The target is the cell division protein BolA from Gammaproteobacteria: MTEERIKMIKHDLSCLEPSKIDIEDEGHLHVGHAGAKSGGHFKLYIVSKFFDNMSVINRHKLIYKTLDKLMKTEIHALSITAKSPNEL

The starting design is a 69-residue minibinder: GGEGESELQRKFRILVRAIERAAEEEGLDVDDDEEAEEYADIVMYHHEFDDEEAAEAIIREARRRKRAR

Computed backbone of the complex, before any changes:
């Protein structure tokens, strides 16, 4: 359940060729009945050189766009930290 | 369901904290109207908030919390 959703997120983000990717389920709240699935609040930490020369806003835009389908079905809320390797 | 403290208020608090975290960890400037508004629109859109009044309230609350620190 949670592990399968994390696999899906990592799979879709592979196009950004991340050098590091870490995903945590921050709140496995099962109380959302109206269209929400069990769990689904994820914290994403991702490092990619594709984020070089990108603003924070454009990095988050790209990630949300890449995950657009999952945001509608598997991800109820997503918190993003997106860094370039030069910012570590 | 519930009275008063709705799911909307809970999501509001989650989005305010998301903005605070982006400011603290990635340098988002909540005091820059253009940057704050653009980011709030993005997170609200992808979390299925369709209320433009909420964007202003989220930014205002994030600024208020920054000043209180």
């Amino acid at each position: 359940m949670t592990e399968e959703r994390i696999k899906m997120i990592k799979h879709d983000l592979s196009c950004l060729e991340p050098s590091k990717i870490d995903i945590e389920d921050e709140g496995h709240l099962h109380v959302g009945h109206a269209g929400a699935k069990s769990g689904g609040h994820f914290k994403l930490y991702i490092v990619s050189k594709f984020f070089d020369n990108m603003s924070v806003i454009n990095r988050h835009k790209l990630i949300y766009k890449t995950l657009d389908k999952l945001m509608k079905t598997e991800i109820h809320a997503l918190s993003i930290t997106a860094k370039s390797p030069n910012e570590l | 369901g519930g009275e008063g403290e709705s799911e909307l208020q809970r999501k509001f608090r989650i989005l305010v904290r998301a903005i605070e975290r982006a400011a603290e960890e990635e340098g988002l400037d909540v005091d820059d109207d253009e940057e704050a508004e653009e980011y709030a629109d993005i997170v609200m859109y992808h979390h299925e908030f369709d209320d433009e009044e909420a964007a202003e309230a989220i930014i205002r609350e994030a600024r208020r919390r920054k000043r209180a620190r």

The site on BolA spans a helical face, including Ile57, His60, Lys61 and Tyr64, and neighboring strands, including His41 to Tyr45 and Ala77 to Lys83. Every structure here, and every gain, loss or tie, is computed rather than measured. Each round makes substitutions in the incumbent, the best binder so far.

The starting design has no reliable pose, so its Arg10 in helix 1 and His46 in helix 2 have no assignable contacts. Do Arg10→Glu and His46→Tyr improve predicted binding?

Yes, greatly, and this variant becomes the incumbent. Tyr46 rests against the target's Tyr64, Lys65 and Asp68, while Glu10 grazes its His41 and His76. The larger ring plausibly gives helix 2 a better foothold, though the two substitutions cannot be credited separately.

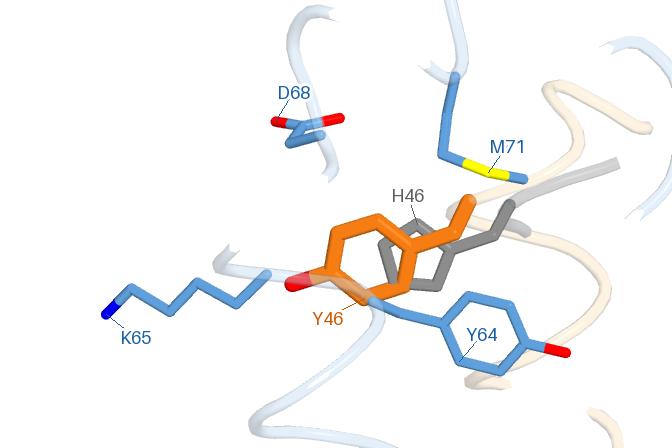
His46→Tyr beside target Tyr64, Lys65 and Asp68, with the old side chain gray, the new one orange and target residues blue. Only one of the repeated predictions is pictured each time, with dashes for its possible hydrogen bonds; the text counts only contacts that most of the models share.

In helix 2, Tyr39 lies against target Ile57 and His60, hydrogen-bonding to the latter, and Ile42 meets target Lys61 and Tyr64. Arg60 in helix 3 has no lasting contact. Do Tyr39→Phe, Ile42→Val and Arg60→Ala leave modelled binding better or worse?

Better, and all three are kept. Phe39 and Val42 retain the same packing partners, and Ala60 stays off the target. The hydrogen bond disappears, as does some packing by binder Leu28, Glu35 and Val43, so the contacts do not explain the gain.

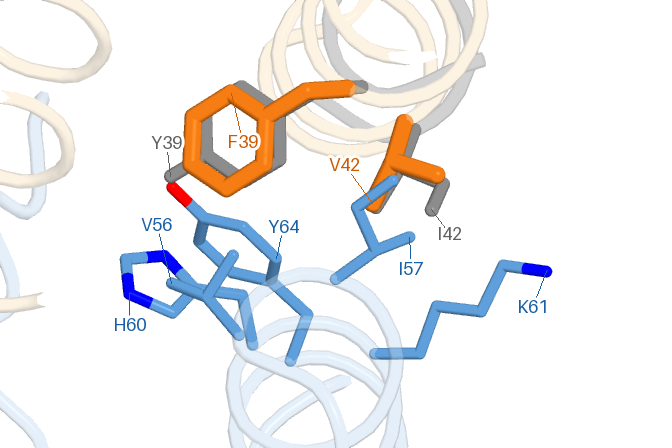
Tyr39→Phe and Ile42→Val with target Ile57, His60, Lys61 and Tyr64.

Glu26 in helix 1 hydrogen-bonds to the target's His60 and Ala82 backbone. In helix 2, Val42 contacts target Lys61 and Tyr64, Val43 brushes that tyrosine, and His47 nestles among target Tyr64, Met71 and Ala77, bonding to the Leu78 backbone. How does predicted affinity change with Glu26→Gln, Val42→Glu, Val43→Ser and His47→Arg?

It falls sharply, leaving no reliable pose, and the incumbent stands. Placing charges at the packed positions 42 and 47 may be costly, since charged groups resist losing their surrounding water.

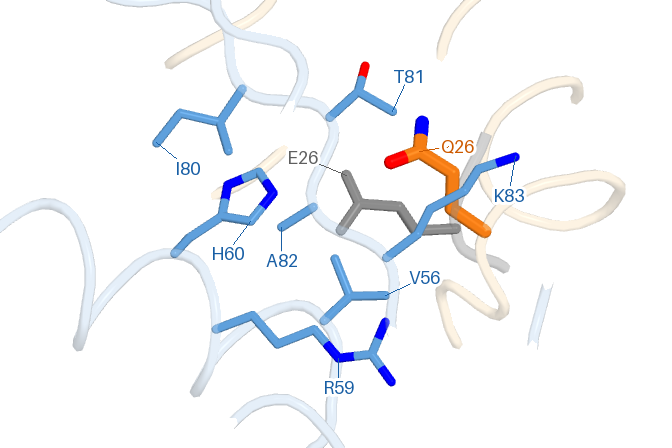
Glu26→Gln near target Val56, His60, Thr81 and Ala82.

Besides its hydrogen bonds, binder Glu26 has packing contacts that include target Val56 and Thr81. Glu38 in helix 2 leans on target Ile57 and forms a salt bridge with Lys61. Is the variant with Glu26→Thr and Glu38→Gly a predicted improvement?

No, it is a large regression, with no credible complex, and is dropped. Threonine may be too short to bridge the target's helix and strand, while glycine forfeits the salt bridge and tends to loosen helices.

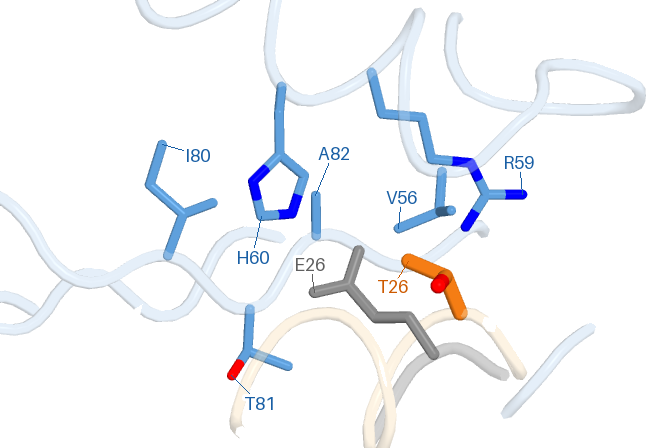
Glu26→Thr overlaid on the incumbent's pose, near target His60, Thr81 and Ala82.

Along helix 1, Glu3 has no stable contact, Ile14 sits against target His41 and Ala77, Arg21 hydrogen-bonds to target Ser79 and Thr81, and Ala22 skims target Val56 and His60. Is binding expected to be better or worse after Glu3→Asp, Ile14→Lys, Arg21→Trp and Ala22→Glu?

Far worse. The binder cannot be placed with confidence, and the incumbent stays. Plausible causes include putting charge where Ile14 packed and replacing arginine's several hydrogen-bond donors with a bulky ring.

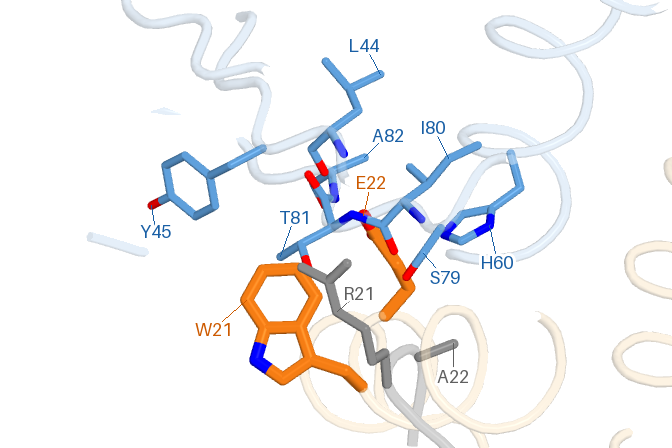
Arg21→Trp and Ala22→Glu overlaid on the incumbent's pose, near target His60, Ser79 and Thr81.

Ala18, also in helix 1, makes no persistent contact with BolA. What happens to predicted affinity with Ala18→Ile?

It rises, and Ile18 joins the incumbent. The new side chain reaches target Leu78 and Ser79, probably filling a space beside the strand that alanine's methyl leaves empty. Elsewhere, binder Val43 gains packing against target Tyr64, while binder Glu26 loses its packing against target His60.

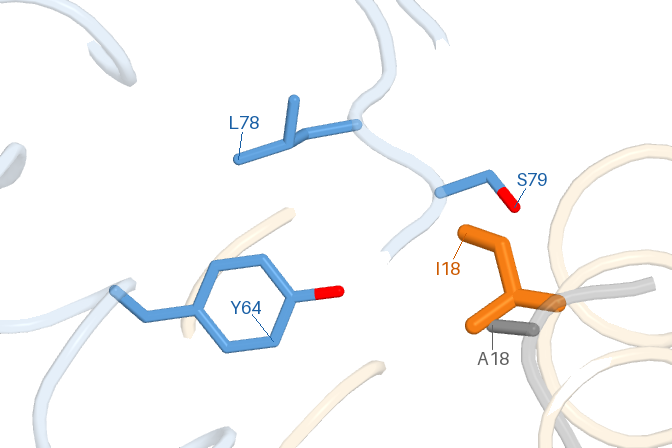
Ala18→Ile with target Tyr64, Leu78 and Ser79.

Phe39 in helix 2 lies across target Ile57 and His60. Does Phe39→Leu improve computed binding?

No, it causes a large regression, so Phe39 stays. Leucine only grazes target Ile57, no longer packs against His60, and the pose shifts. Both tyrosine and phenylalanine reach the two partners, which suggests that this spot needs a broad aromatic ring and that hydrophobicity alone is insufficient.

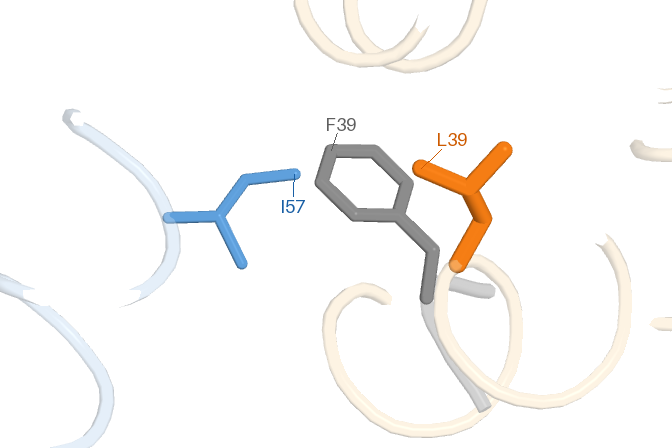
Phe39→Leu near target Ile57, with the old binder overlaid on the new pose.

The binder's loop residue Leu28 brushes target Val56. Along helix 2, Glu38 pairs with target Lys61, Phe39 covers target Ile57 and His60, and Tyr46 meets target Tyr64 and Lys65. Do Leu28→Phe, Glu38→Lys, Phe39→Asn and Tyr46→Ala leave predicted binding better or worse?

Much worse, with no dependable pose, and none is kept. Removing two rings probably strips helix 2 of much of its packing, and Lys38 would face a like charge in target Lys61.

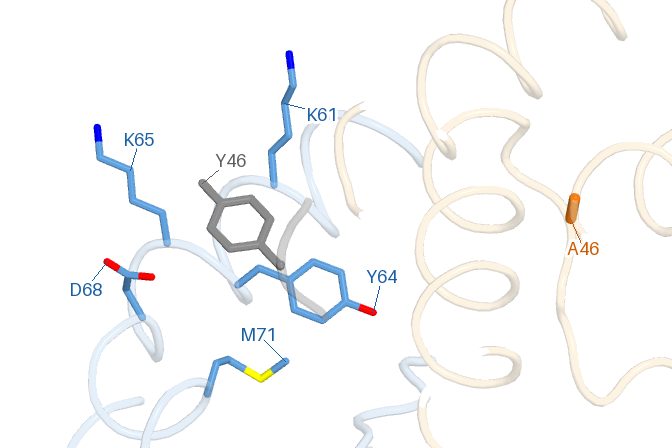
Tyr46→Ala overlaid on the incumbent's pose, near target Tyr64, Lys65 and Asp68.

Binder Glu10 lightly touches target His30, His41 and His76, Val43 rests on target Tyr64, and Glu56 in helix 3 has no regular partner on BolA. How does predicted affinity respond to Glu10→Arg, Val43→Ala and Glu56→Arg?

It drops steeply, no convincing complex emerges, and the incumbent remains. Arginine may fit poorly among the histidines, and alanine offers less packing surface, but neither effect is isolated.

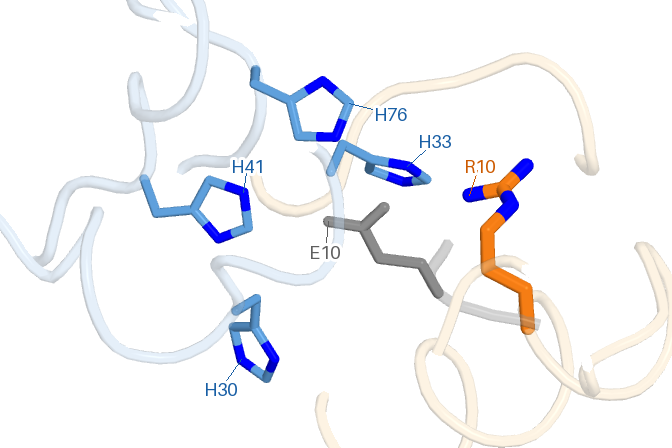
Glu10→Arg overlaid on the incumbent's pose, near target His30, His33, His41 and His76.

Despite the nearby positive charge of target Lys43, binder Arg21 hydrogen-bonds to the target's Ser79, Thr81 and Leu44 backbone. Binder Glu38 holds its salt bridge, and His47 bonds to the target's Leu78 backbone. Do Arg21→Tyr, Glu38→Tyr and His47→Trp amount to a predicted improvement?

No, they bring a severe regression without a trustworthy pose, and are discarded. Large rings probably cannot reproduce these polar contacts, which depend on reach, direction and charge.

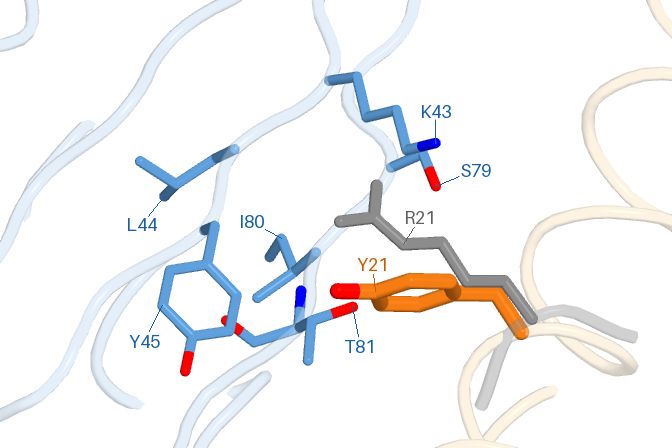
Arg21→Tyr overlaid on the incumbent's pose, near target Lys43, Leu44, Ser79 and Thr81.

Gly2, at the binder's tip, has no stable contact. Arg13 in helix 1, Glu35 in helix 2 and Glu48 in a loop just reach target His30, Ile57 and Lys72, respectively. Is modelled binding better or worse with Gly2→Pro, Arg13→Glu, Glu35→Leu and Glu48→Gly?

Better, and all four carry forward. Leu35 still only skims target Ile57, the other three make no lasting contact, and binder Val43 loses its packing. Leucine may suit a nonpolar neighbor better than glutamate does, but the contacts offer no clear explanation.

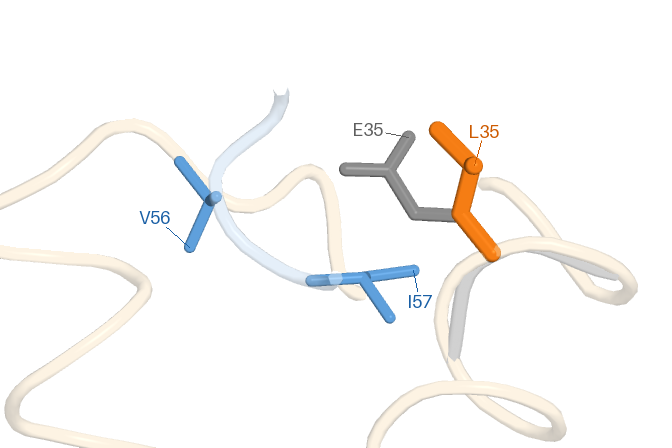
Glu35→Leu beside target Val56 and Ile57.

Binder Glu10 now hydrogen-bonds to target His30 and touches His33, while binder Val42 and Tyr46 cover target Lys61, Tyr64 and Lys65 between them. What do Glu10→Ile, Val42→Thr and Tyr46→Gln do to predicted affinity?

It falls a long way, with no reliable placement, so the incumbent holds. Isoleucine's side chain cannot hydrogen-bond, and the two polar replacements probably make a poorer cover for target Tyr64.

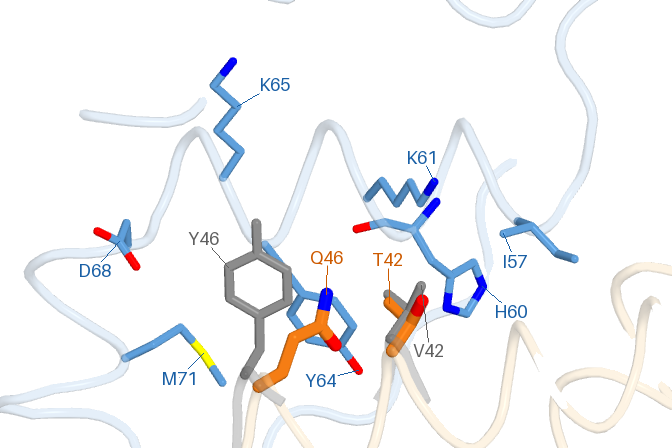
Val42→Thr and Tyr46→Gln overlaid on the incumbent's pose, near target Lys61, Tyr64 and Lys65.

In helix 1, Ile18 contacts target Ser79, and Glu25 hydrogen-bonds to target Thr81. In helix 2, Glu38 and Phe39 both press on target Ile57. Do Ile18→Ala, Glu25→Gly, Glu38→His and Phe39→Val improve expected binding?

No, the regression is large, no credible pose remains, and the variant is set aside. It undoes the favorable substitution at 18 and again removes the ring at 39, so both helices probably lose their grip.

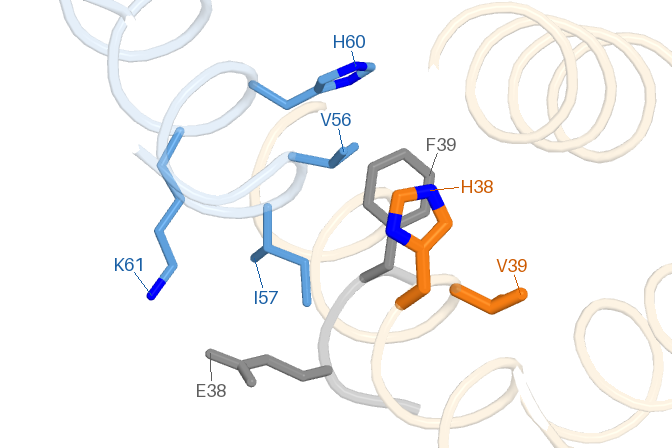
Phe39→Val and Glu38→His overlaid on the incumbent's pose, near target Ile57, His60 and Lys61.

Binder Glu10 bonds to target His30, and its neighbor Lys11 grazes target His76. In helix 2, Leu35 brushes target Ile57, and Ala40 has no persistent contact. Do Glu10→Arg, Lys11→Arg, Leu35→Glu and Ala40→Phe leave predicted binding better or worse?

Far worse, and the incumbent is unchanged. Arg11 packs against and hydrogen-bonds to target His76, and binder Phe39 picks up target Val56, but Arg10 loses its hold on BolA. Glu35 still brushes target Ile57, and Phe40 adds no steady contact. The loss at position 10 may contribute, as every design with arginine there fares poorly, though that substitution is never made alone.

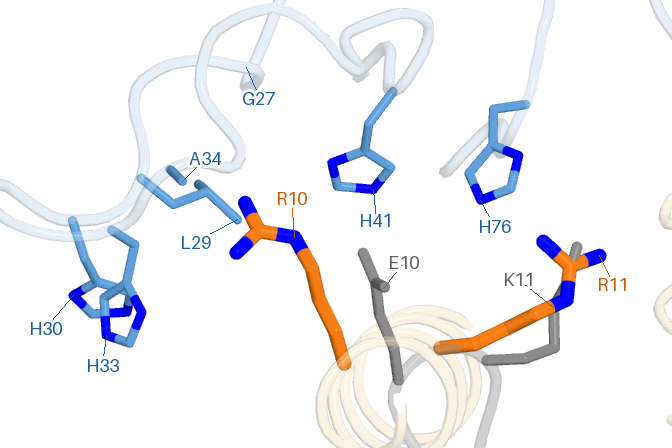
Glu10→Arg and Lys11→Arg near target His30, His33 and His76.

Binder Glu3 and Leu15 in helix 1, Phe49 in a loop and Glu53 in helix 3 all lack stable target contacts. How does predicted affinity change with Glu3→Leu, Leu15→Val, Phe49→Leu and Glu53→Gly?

It rises, giving a new incumbent. None of the new residues engages BolA, although binder Glu10 gains a hydrogen bond to target His76. The benefit may be indirect, perhaps through how the helices settle together.

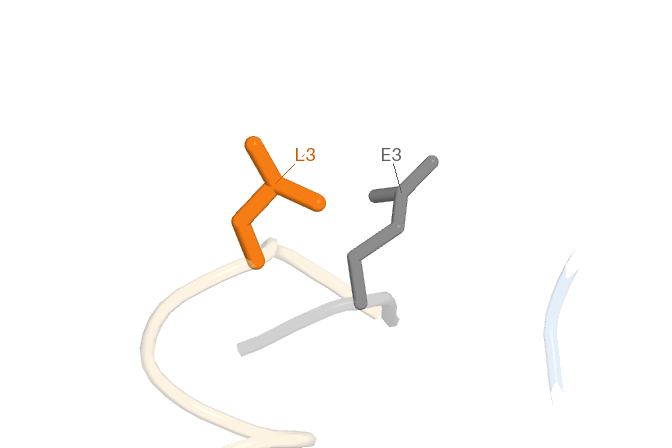
Glu3→Leu, with no target residue close enough to draw.

Binder Glu26 lies against target Val56, His60 and Thr81, hydrogen-bonding to His60 and the Ala82 backbone. Does Glu26→His improve predicted binding?

No, it comes out about equal, and the incumbent keeps Glu26. Histidine packs against target Val56 and Ala82 and preserves the backbone bond. The bond to target His60 goes, as does the one from binder Glu25 to target Thr81, suggesting that these two are dispensable or offset by the new packing.

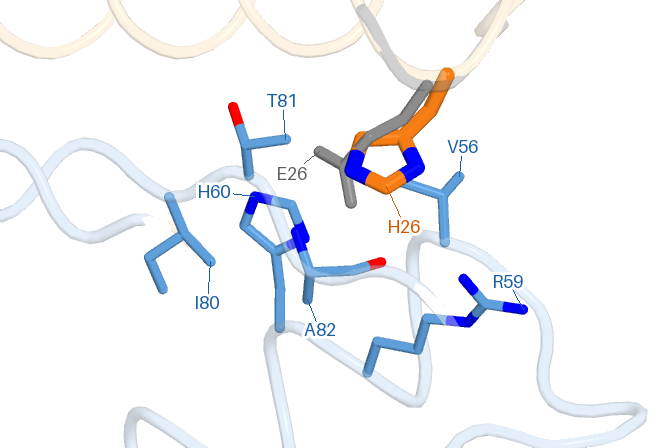
Glu26→His with target Val56, His60, Thr81 and Ala82.

The best design overall, from round fifteen, is predicted to bind far better than the start: GPLGESELQEKFEIVVRIIERAAEEEGLDVDDDELAEEFADVVMYYHGLDDEGAAEAIIAEARRRKRAR

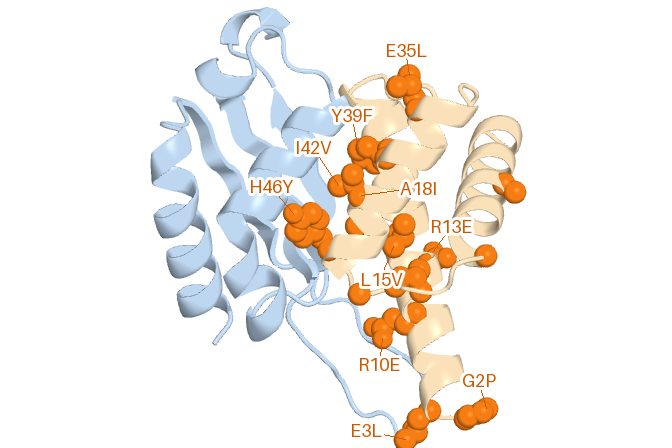
The final complex, with the target pale blue, the binder pale orange and side chains that differ from the start as orange spheres.

The predictions favor a binder that engages BolA with two helices. On helix 1, they favor nonpolar bulk from Ile14, against target His41 and Ala77, and from Ile18, against target Leu78 and Ser79. Long polar side chains follow: Arg21, Glu25 and Glu26 hydrogen-bond along the target's strand from Ser79 to Ala82, with histidine tolerated at 26. Binder Glu10 reaches the target's histidines.

On helix 2, they favor an aromatic ring at 39 over target Ile57 and His60, flanked by Leu35 and by an acidic residue at 38 for target Lys61. Compact Val42, aromatic Tyr46 and His47 surround target Tyr64, with His47 also bonding to the target's Leu78 backbone.

Only positions 18, 26 and 39 are tested singly, so the other preferences are less certain. The predictions argue against shrinking 18 or losing the ring at 39 and, more tentatively, against arginine at 10, charged or polar residues at 14 and 42, losing the ring at 46, and bulky aromatics in place of the polar contacts at 21, 38 and 47.